# Nanobody replacements at the surface of a DUF3006 protein

A nanobody at this site must pair with exposed backbone while covering nonpolar prolines and valines that lie beside charged and polar side chains. The surface, which spans helix, loop and strand, belongs to a DUF3006 domain-containing protein from Bacillaceae.

Target sequence: MSSDGKYTVDQFEGDYAVLLFRPDESIVVNVKKQELPPTVKEGDILHVSFNSQNAVTSAVILEDETKSARKTAEDLIKKLRNK

Starting nanobody: QVQLQESGGGLVQAGGSLRLSCAASERIFSEYPMGWFRQGPGKEREFAAAISPRGAWSYYADSVKGRFTISRDNDKNTVYLQMNSLKPDDTAVYYCAAYDPSSDDWDTDPSSFGYWGQGTQVTVSS

Computed backbone of the complex, before any changes:
């Protein structure tokens, strides 16, 4: 049974989105794209809930956390490029 | 074969409410995202709202966000559109649509939807 919680969208593979569990990124969950909102992009942070059949019962883009994570990544890239 | 039938359209005063229903003929309805589109006079058919197979997410066009609510009852093979605070600009034929699983893309473009109802007219008077 997949854990409810925060996931990062790692990439899209065919009909699937590859999700990494944020507390433990060695845990990977693949979900069909239509189980997620149509605006989901790589790098988005989602809160996802599952039922006992591993079907997605809730999927919400965490806009503020997504924005913060992207800004952090952009700042790191700028620092690396300037050194 | 999936067939979709809209109902609940009509004439309503600005500021009023209507609830549209869309009945599907087949159980496979519960496996696909469902949506509502609308086509106003002289305009292209445009996306209004969509809902995931089990209601895990709902997504709205900016023009209706906060006023329209999509929901579904998979036991009845029915999707609903609750329309509140209606404006004359909401006047349109409203179409129910089901996602086409053979589509290359998952998005809100009409080409991603393969099954359509015949539409129900909503007219909002000022």
């Amino acid at each position: 049974m997949s854990s409810d919680g925060k996931y990062t969208v790692d990439q899209f593979e065919g009909d699937y989105a590859v999700l990494l569990f944020r507390p433990d990124e060695s845990i990977v969950v693949n979900v069909k794209k239509q189980e997620l909102p149509p605006t989901v992009k790589e790098g988005d942070i989602l809160h996802v809930s599952f039922n006992s059949q591993n079907a997605v019962t809730s999927a919400v883009i965490l806009e503020d956390e997504t924005k913060s994570a992207r800004k952090t990544a952009e700042d790191l890239i700028k620092k690396l490029r300037n050194k | 074969q999936v067939q979709l039938q809209e109902s609940g359209g009509g004439l309503v005063q600005a500021g009023g409410s209507l609830r549209l229903s869309c009945a599907a003929s087949e159980r496979i309805f519960s496996e696909y995202p469902m949506g509502w589109f609308r086509q106003g006079p002289g305009k292209e058919r445009e996306f209004a709202a969509a809902i995931s197979p089990r209601g895990a997410w709902s997504y709205y066009a900016d023009s209706v966000k906060g006023r329209f609510t999509i929901s579904r009852d998979n036991d009845k093979n029915t999707v609903y559109l609750q329309m509140n605070s209606l404006k004359p600009d909401d006047t349109a034929v409203y179409y129910c649509a089901a996602y086409d699983p053979s589509s290359d893309d998952w998005d809100t473009d009409p080409s991603s939807f393969g099954y359509w109802g015949q539409g129900t007219q909503v007219t909002v008077s000022s």

Every structure here is computed, and every statement about binding is inferred from those models without measurement. Residues are numbered sequentially along each chain, and all replacements are in the nanobody.

## Arg54→Lys/Tyr59→Lys

In CDR2, Arg54 forms a salt bridge with target Glu35, touches Ala55 and hydrogen-bonds to the Val56 backbone, while Tyr59 covers target Pro38 and Thr39. The mutant is predicted to bind more weakly than the starting design. It cannot be placed reliably. Lysine may be a poor cover for proline, though either replacement could be responsible.

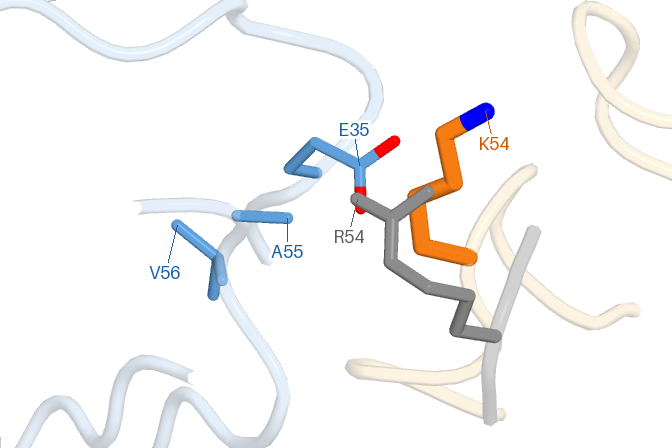
Arg54→Lys near target Glu35, Ala55 and Val56, with the old side chain gray, the new one orange and target residues blue. Here and below, any dashes link polar atoms that lie close in one sampled model; the discussion ignores those that don't recur across predictions.

## Pro53→Val/Arg54→Asn

Pro53 in CDR2 grazes target Gln34 and Glu35, next to the salt-bridging Arg54. This mutant is expected to be a stronger binder and becomes the best design so far. Val53 has no consistent contact, and Asn54 keeps only the hydrogen bond to the target Val56 backbone. The salt bridge thus appears dispensable, but the contacts do not explain the gain.

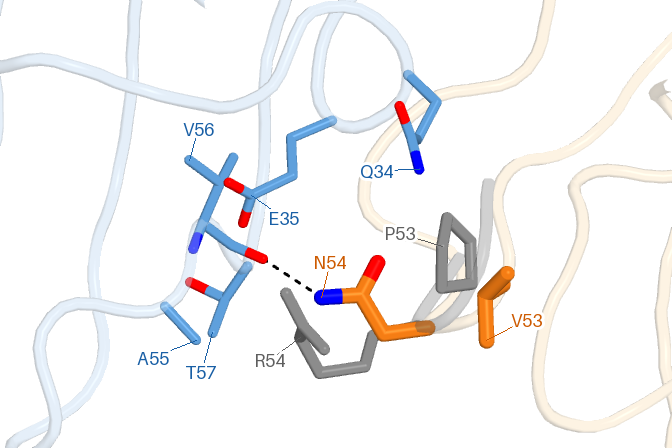
Pro53→Val/Arg54→Asn with target Gln34, Glu35, Ala55, Val56 and Thr57.

## Gly55→Phe/Ala56→Phe

Gly55 has no regular partner, whereas its CDR2 neighbor Ala56 rests against target Val56, Thr57 and Ser58 and makes a backbone hydrogen bond with Ala59. By the model, the mutant is far less likely to bind. No dependable complex emerges, plausibly because the rings crowd a close approach between backbones.

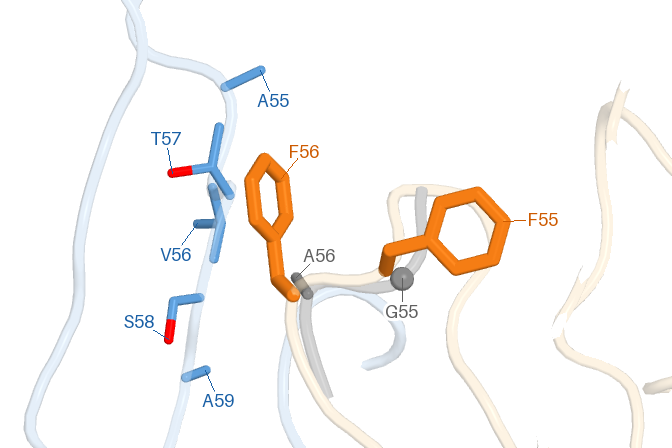
Gly55→Phe/Ala56→Phe overlaid on the earlier pose, with target Ala55 through Ala59.

## Asn54→Leu/Asp107→Ala

Asn54 hydrogen-bonds to the target Val56 backbone, and Asp107 in CDR3 brushes target Pro38 and Thr39. Tighter binding is predicted, and both replacements are carried forward. Leu54 lightly touches target Ala55 and Val56, Ala107 stays near Pro38, and binder Glu31 gains a backbone hydrogen bond to target Gln34. Less polar side chains may suit these largely nonpolar neighbors.

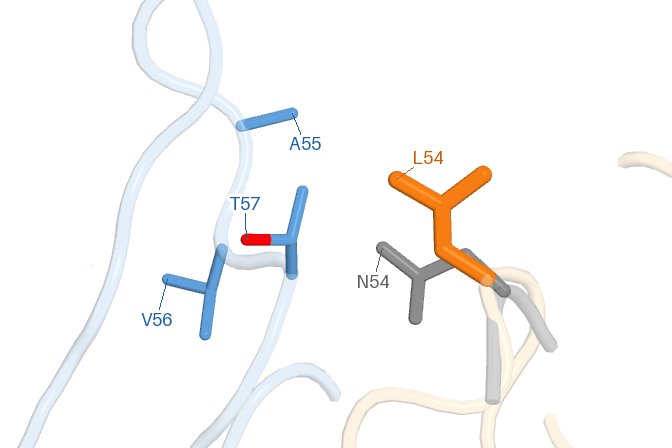
Asn54→Leu beside target Ala55, Val56 and Thr57.

## Trp57→Ile/Tyr99→Leu

Trp57 in CDR2 lies across target Leu36, Pro37 and Pro38 and hydrogen-bonds to the backbone from Gln34 to Leu36. Tyr99 in CDR3 contacts target Gln34. The mutant is expected to be a much weaker binder. Its placement is uncertain. Isoleucine lacks the broad ring and NH donor of tryptophan, a likely cost, although Leu99 may contribute.

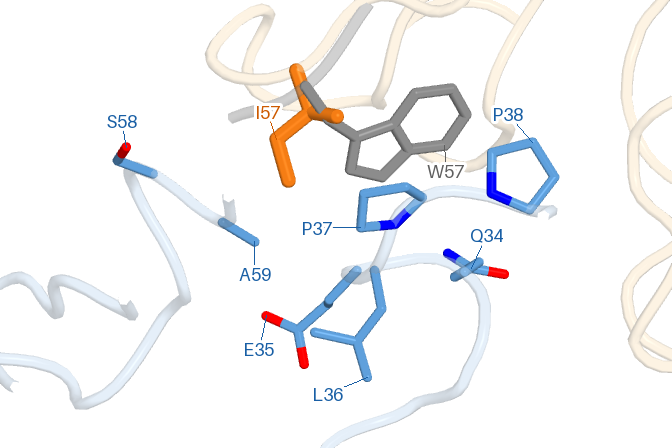
Trp57→Ile overlaid on the earlier pose, with target Gln34 through Pro38, Ser58 and Ala59.

## Glu31→Tyr/Ala56→Tyr

Glu31 in CDR1 makes a backbone hydrogen bond to target Gln34, and Ala56 sits against the target strand. The mutant is predicted to bind far more weakly. The model finds no trustworthy arrangement. Crowding at binder position 56 is again plausible, but Tyr31 cannot be excluded.

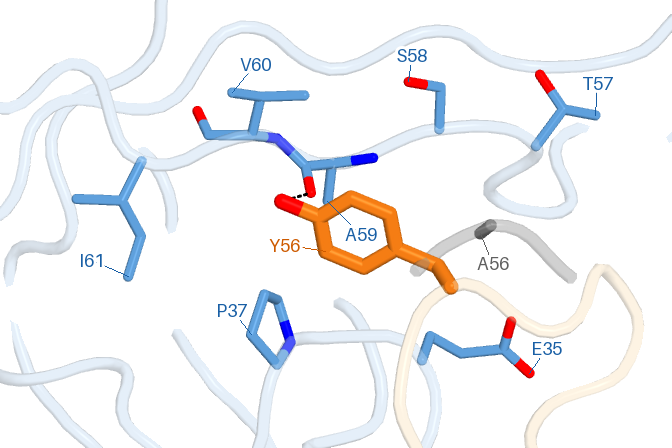
Ala56→Tyr with target Glu35, Pro37 and Thr57 through Ile61.

## Phe29→Ile/Gly114→Ala

Neither Phe29 in CDR1 nor Gly114 in CDR3 consistently touches the target. Binding is less likely for this mutant, by the model. The new residues also stay clear, yet the bond from binder Glu31 to target Gln34 disappears, suggesting an indirect effect on loop shape.

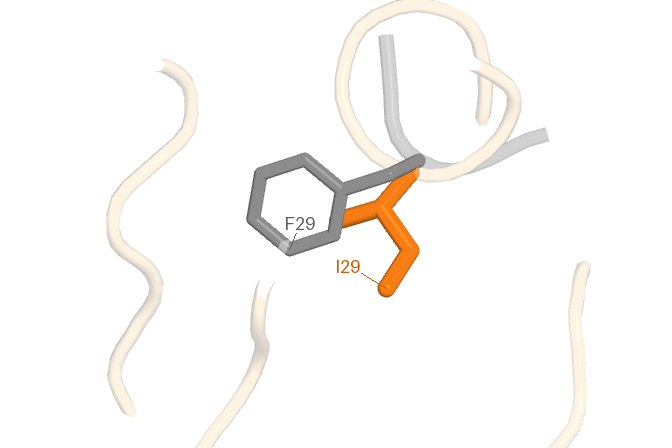
Phe29→Ile, with no target residue close enough to draw.

## Ala56→Ser

This replacement adds a hydroxyl where Ala56 meets target Val56, Thr57, Ser58 and Ala59. The mutant is expected to be a weaker binder. Ser56 keeps those contacts and hydrogen-bonds to the target Glu35 backbone, while binder Trp57 loses its own bond there and leans against that residue instead. Binder Tyr99 leaves target Gln34, and binder Asp104 approaches the like-charged target Asp15. Even a hydroxyl seems to disturb the fit.

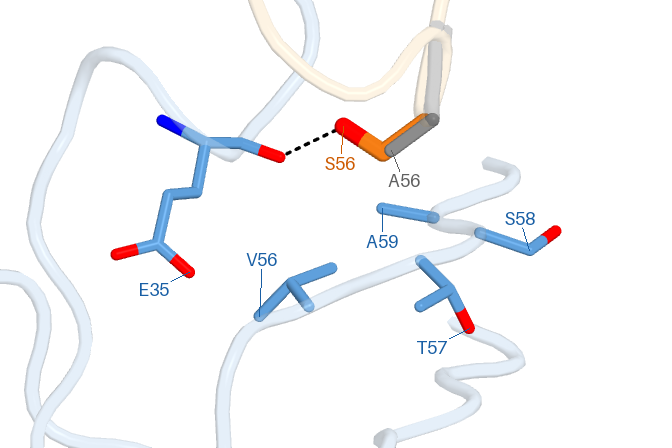
Ala56→Ser with target Glu35 and Val56 through Ala59.

## Tyr59→Met

Tyr59 lies over target Pro38 and Thr39. With methionine, predicted binding is about the same, and the replacement is not kept. Met59 covers the same residues, although binder Trp57 loses its bond to the target Glu35 backbone. An aromatic ring appears unnecessary here.

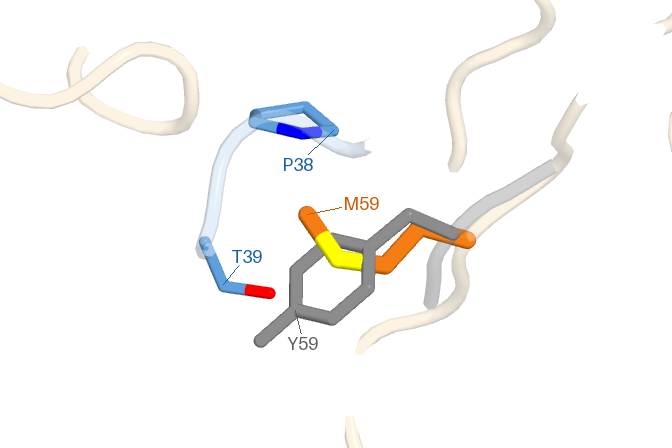
Tyr59→Met against target Pro38 and Thr39.

## Leu54→Phe/Thr108→Pro

Leu54 skims target Ala55 and Val56, and Thr108 in CDR3 rests on target Pro38. The model predicts weaker binding. Phe54 sits more fully against Ala55 and Pro108 still meets Pro38, but binder Tyr99 loses target Gln34. The larger ring or the rigid proline may shift the loops.

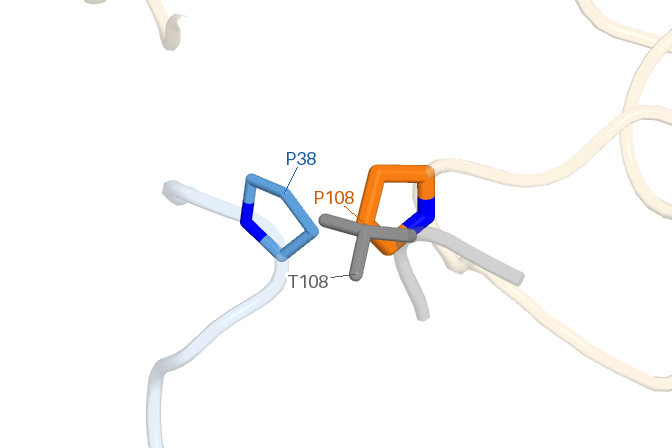
Thr108→Pro against target Pro38.

## Trp57→Tyr/Ala107→Glu

Trp57 spans target Leu36 through Pro38 and bonds to the nearby backbone, while Ala107 just reaches Pro38. This mutant is much less likely to bind, by the model. No reliable complex is obtained. Tyrosine may not reproduce the shape and donor geometry of tryptophan, and glutamate brings charge back beside the proline.

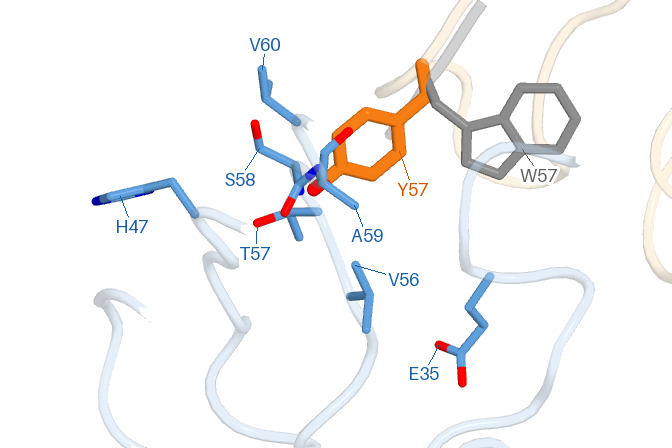
Trp57→Tyr overlaid on the earlier pose, with target Glu35, His47 and Val56 through Val60.

## Tyr59→Thr/Ala107→Gly

Tyr59 covers target Pro38 and Thr39, and Ala107 grazes Pro38. The mutant is predicted to bind more tightly and becomes the best design so far. Thr59 retains Pro38 but releases Thr39, and Gly107 remains marginally in contact. Less bulk may let the loops settle around the proline, though neither replacement is tested alone.

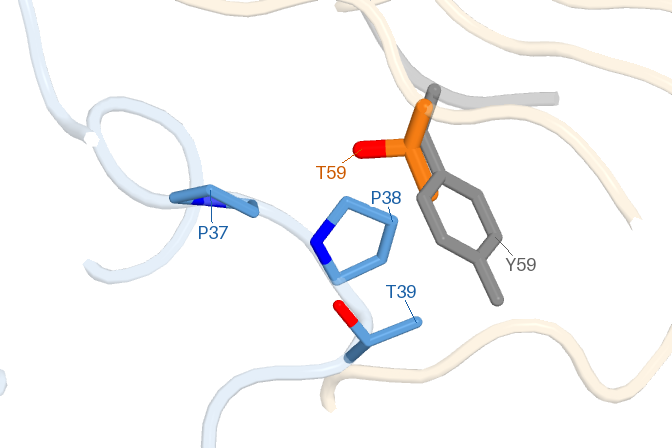
Tyr59→Thr near target Pro37, Pro38 and Thr39.

## Ala56→Ser with Thr59 and Gly107 present

In this background, Ala56 still contacts target Val56 through Ala59. A weaker binder is expected from the serine mutant. Ser56 keeps Val56, Thr57 and the backbone bond to Ala59, but loses Ser58. Both serine mutants suggest that a plain methyl group fits better.

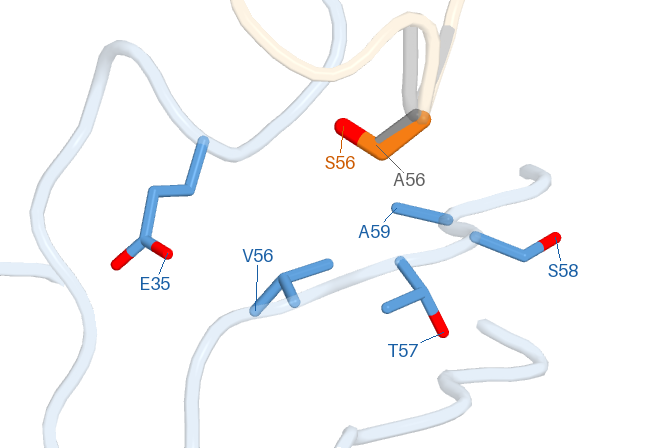
Ala56→Ser beside target Glu35 and Val56 through Ala59.

## Glu31→Tyr/Gly107→Ile

Glu31 makes its backbone bond to target Gln34, and Gly107 lies at the edge of target Pro38. Far weaker binding is predicted. The mutant has no well-defined position. Isoleucine may be too bulky beside the proline, but Tyr31 also appeared in an earlier unfavorable pair.

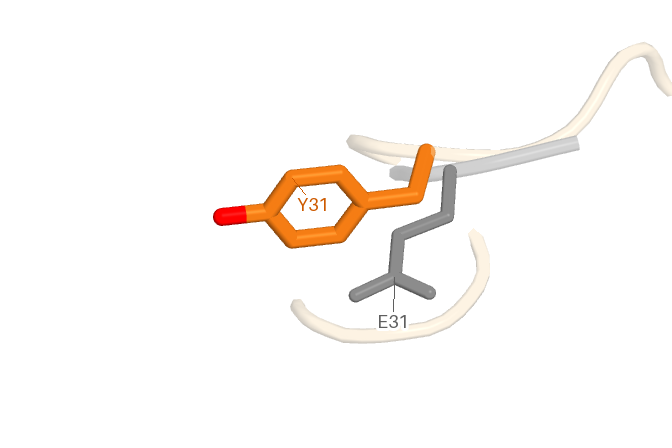
Glu31→Tyr, with no target residue near enough to show.

## Pro101→Ser

Pro101 in CDR3 makes only glancing contact with target Asp15. By the model, the mutant is more likely to bind, and it is carried forward. Ser101 brushes target Asp15 and Gln34, and binder Asp100 gains a backbone hydrogen bond to Gln34. Removing the proline ring probably frees the loop to make that bond.

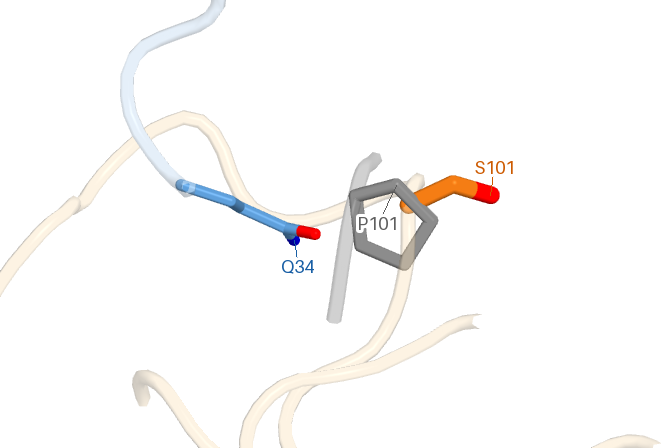
Pro101→Ser near target Gln34.

## Gly55→Asn/Asp100→Thr

Gly55 now grazes target Thr57, and Asp100 holds the new bond to target Gln34. The mutant is expected to be a far weaker binder. Asn55 still grazes Thr57, but Thr100 loses contact, while binder Glu31 bonds to Gln34 instead. The lost Asp100 bond may matter, as may strain from replacing a flexible glycine.

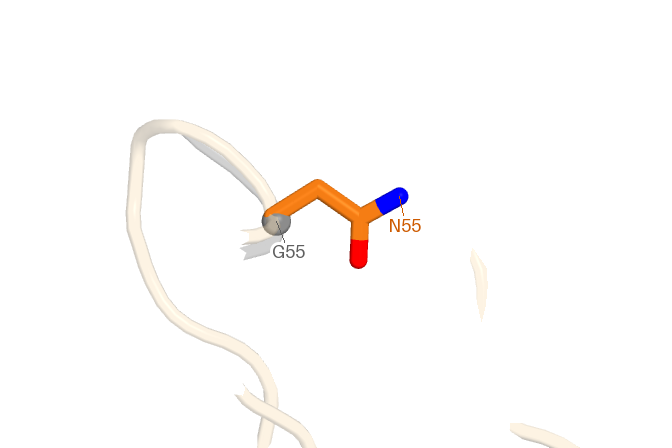
Gly55→Asn, with no target residue within drawing range.

## The resulting design

The best design overall carries Pro53→Val/Arg54→Leu/Tyr59→Thr/Pro101→Ser/Asp107→Gly. It is predicted to bind far more tightly than the start, with moderate confidence in the modelled interface.

Final nanobody: QVQLQESGGGLVQAGGSLRLSCAASERIFSEYPMGWFRQGPGKEREFAAAISVLGAWSTYADSVKGRFTISRDNDKNTVYLQMNSLKPDDTAVYYCAAYDSSSDDWGTDPSSFGYWGQGTQVTVSS

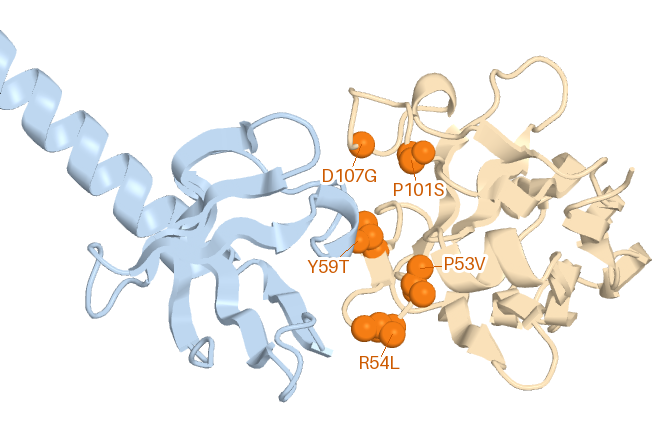
The final complex, with the target pale blue, the binder pale orange and side chains differing from the start as orange spheres.

## What the predictions favor

The modelled interface rests on backbone hydrogen bonds and close packing. Binder Trp57 and Trp106 bond to the target backbone and together cover Lys33, Gln34 and Leu36 through Pro38, which suggests keeping large rings with NH donors, although Trp106 is never varied. Binder position 56 favors alanine, small and nonpolar against the target strand.

Around target Pro38, the predictions favor compact, uncharged binder residues: Thr59, Gly107 and Thr108. Target Gln34 is met by binder Pro33 and Asp100, with serine preferred to proline at 101. Leucine serves at binder position 54, with no apparent need for a salt bridge.

Hydroxyls at binder position 56 are best avoided. So, on the less certain evidence of paired replacements, are bulk at 55, 56 or 107, lysine at 54 or 59, tyrosine at 31, and loss of Trp57 or Asp100. Binder Asp104 remains close to target Asp15, a possible repulsion that no mutant tests.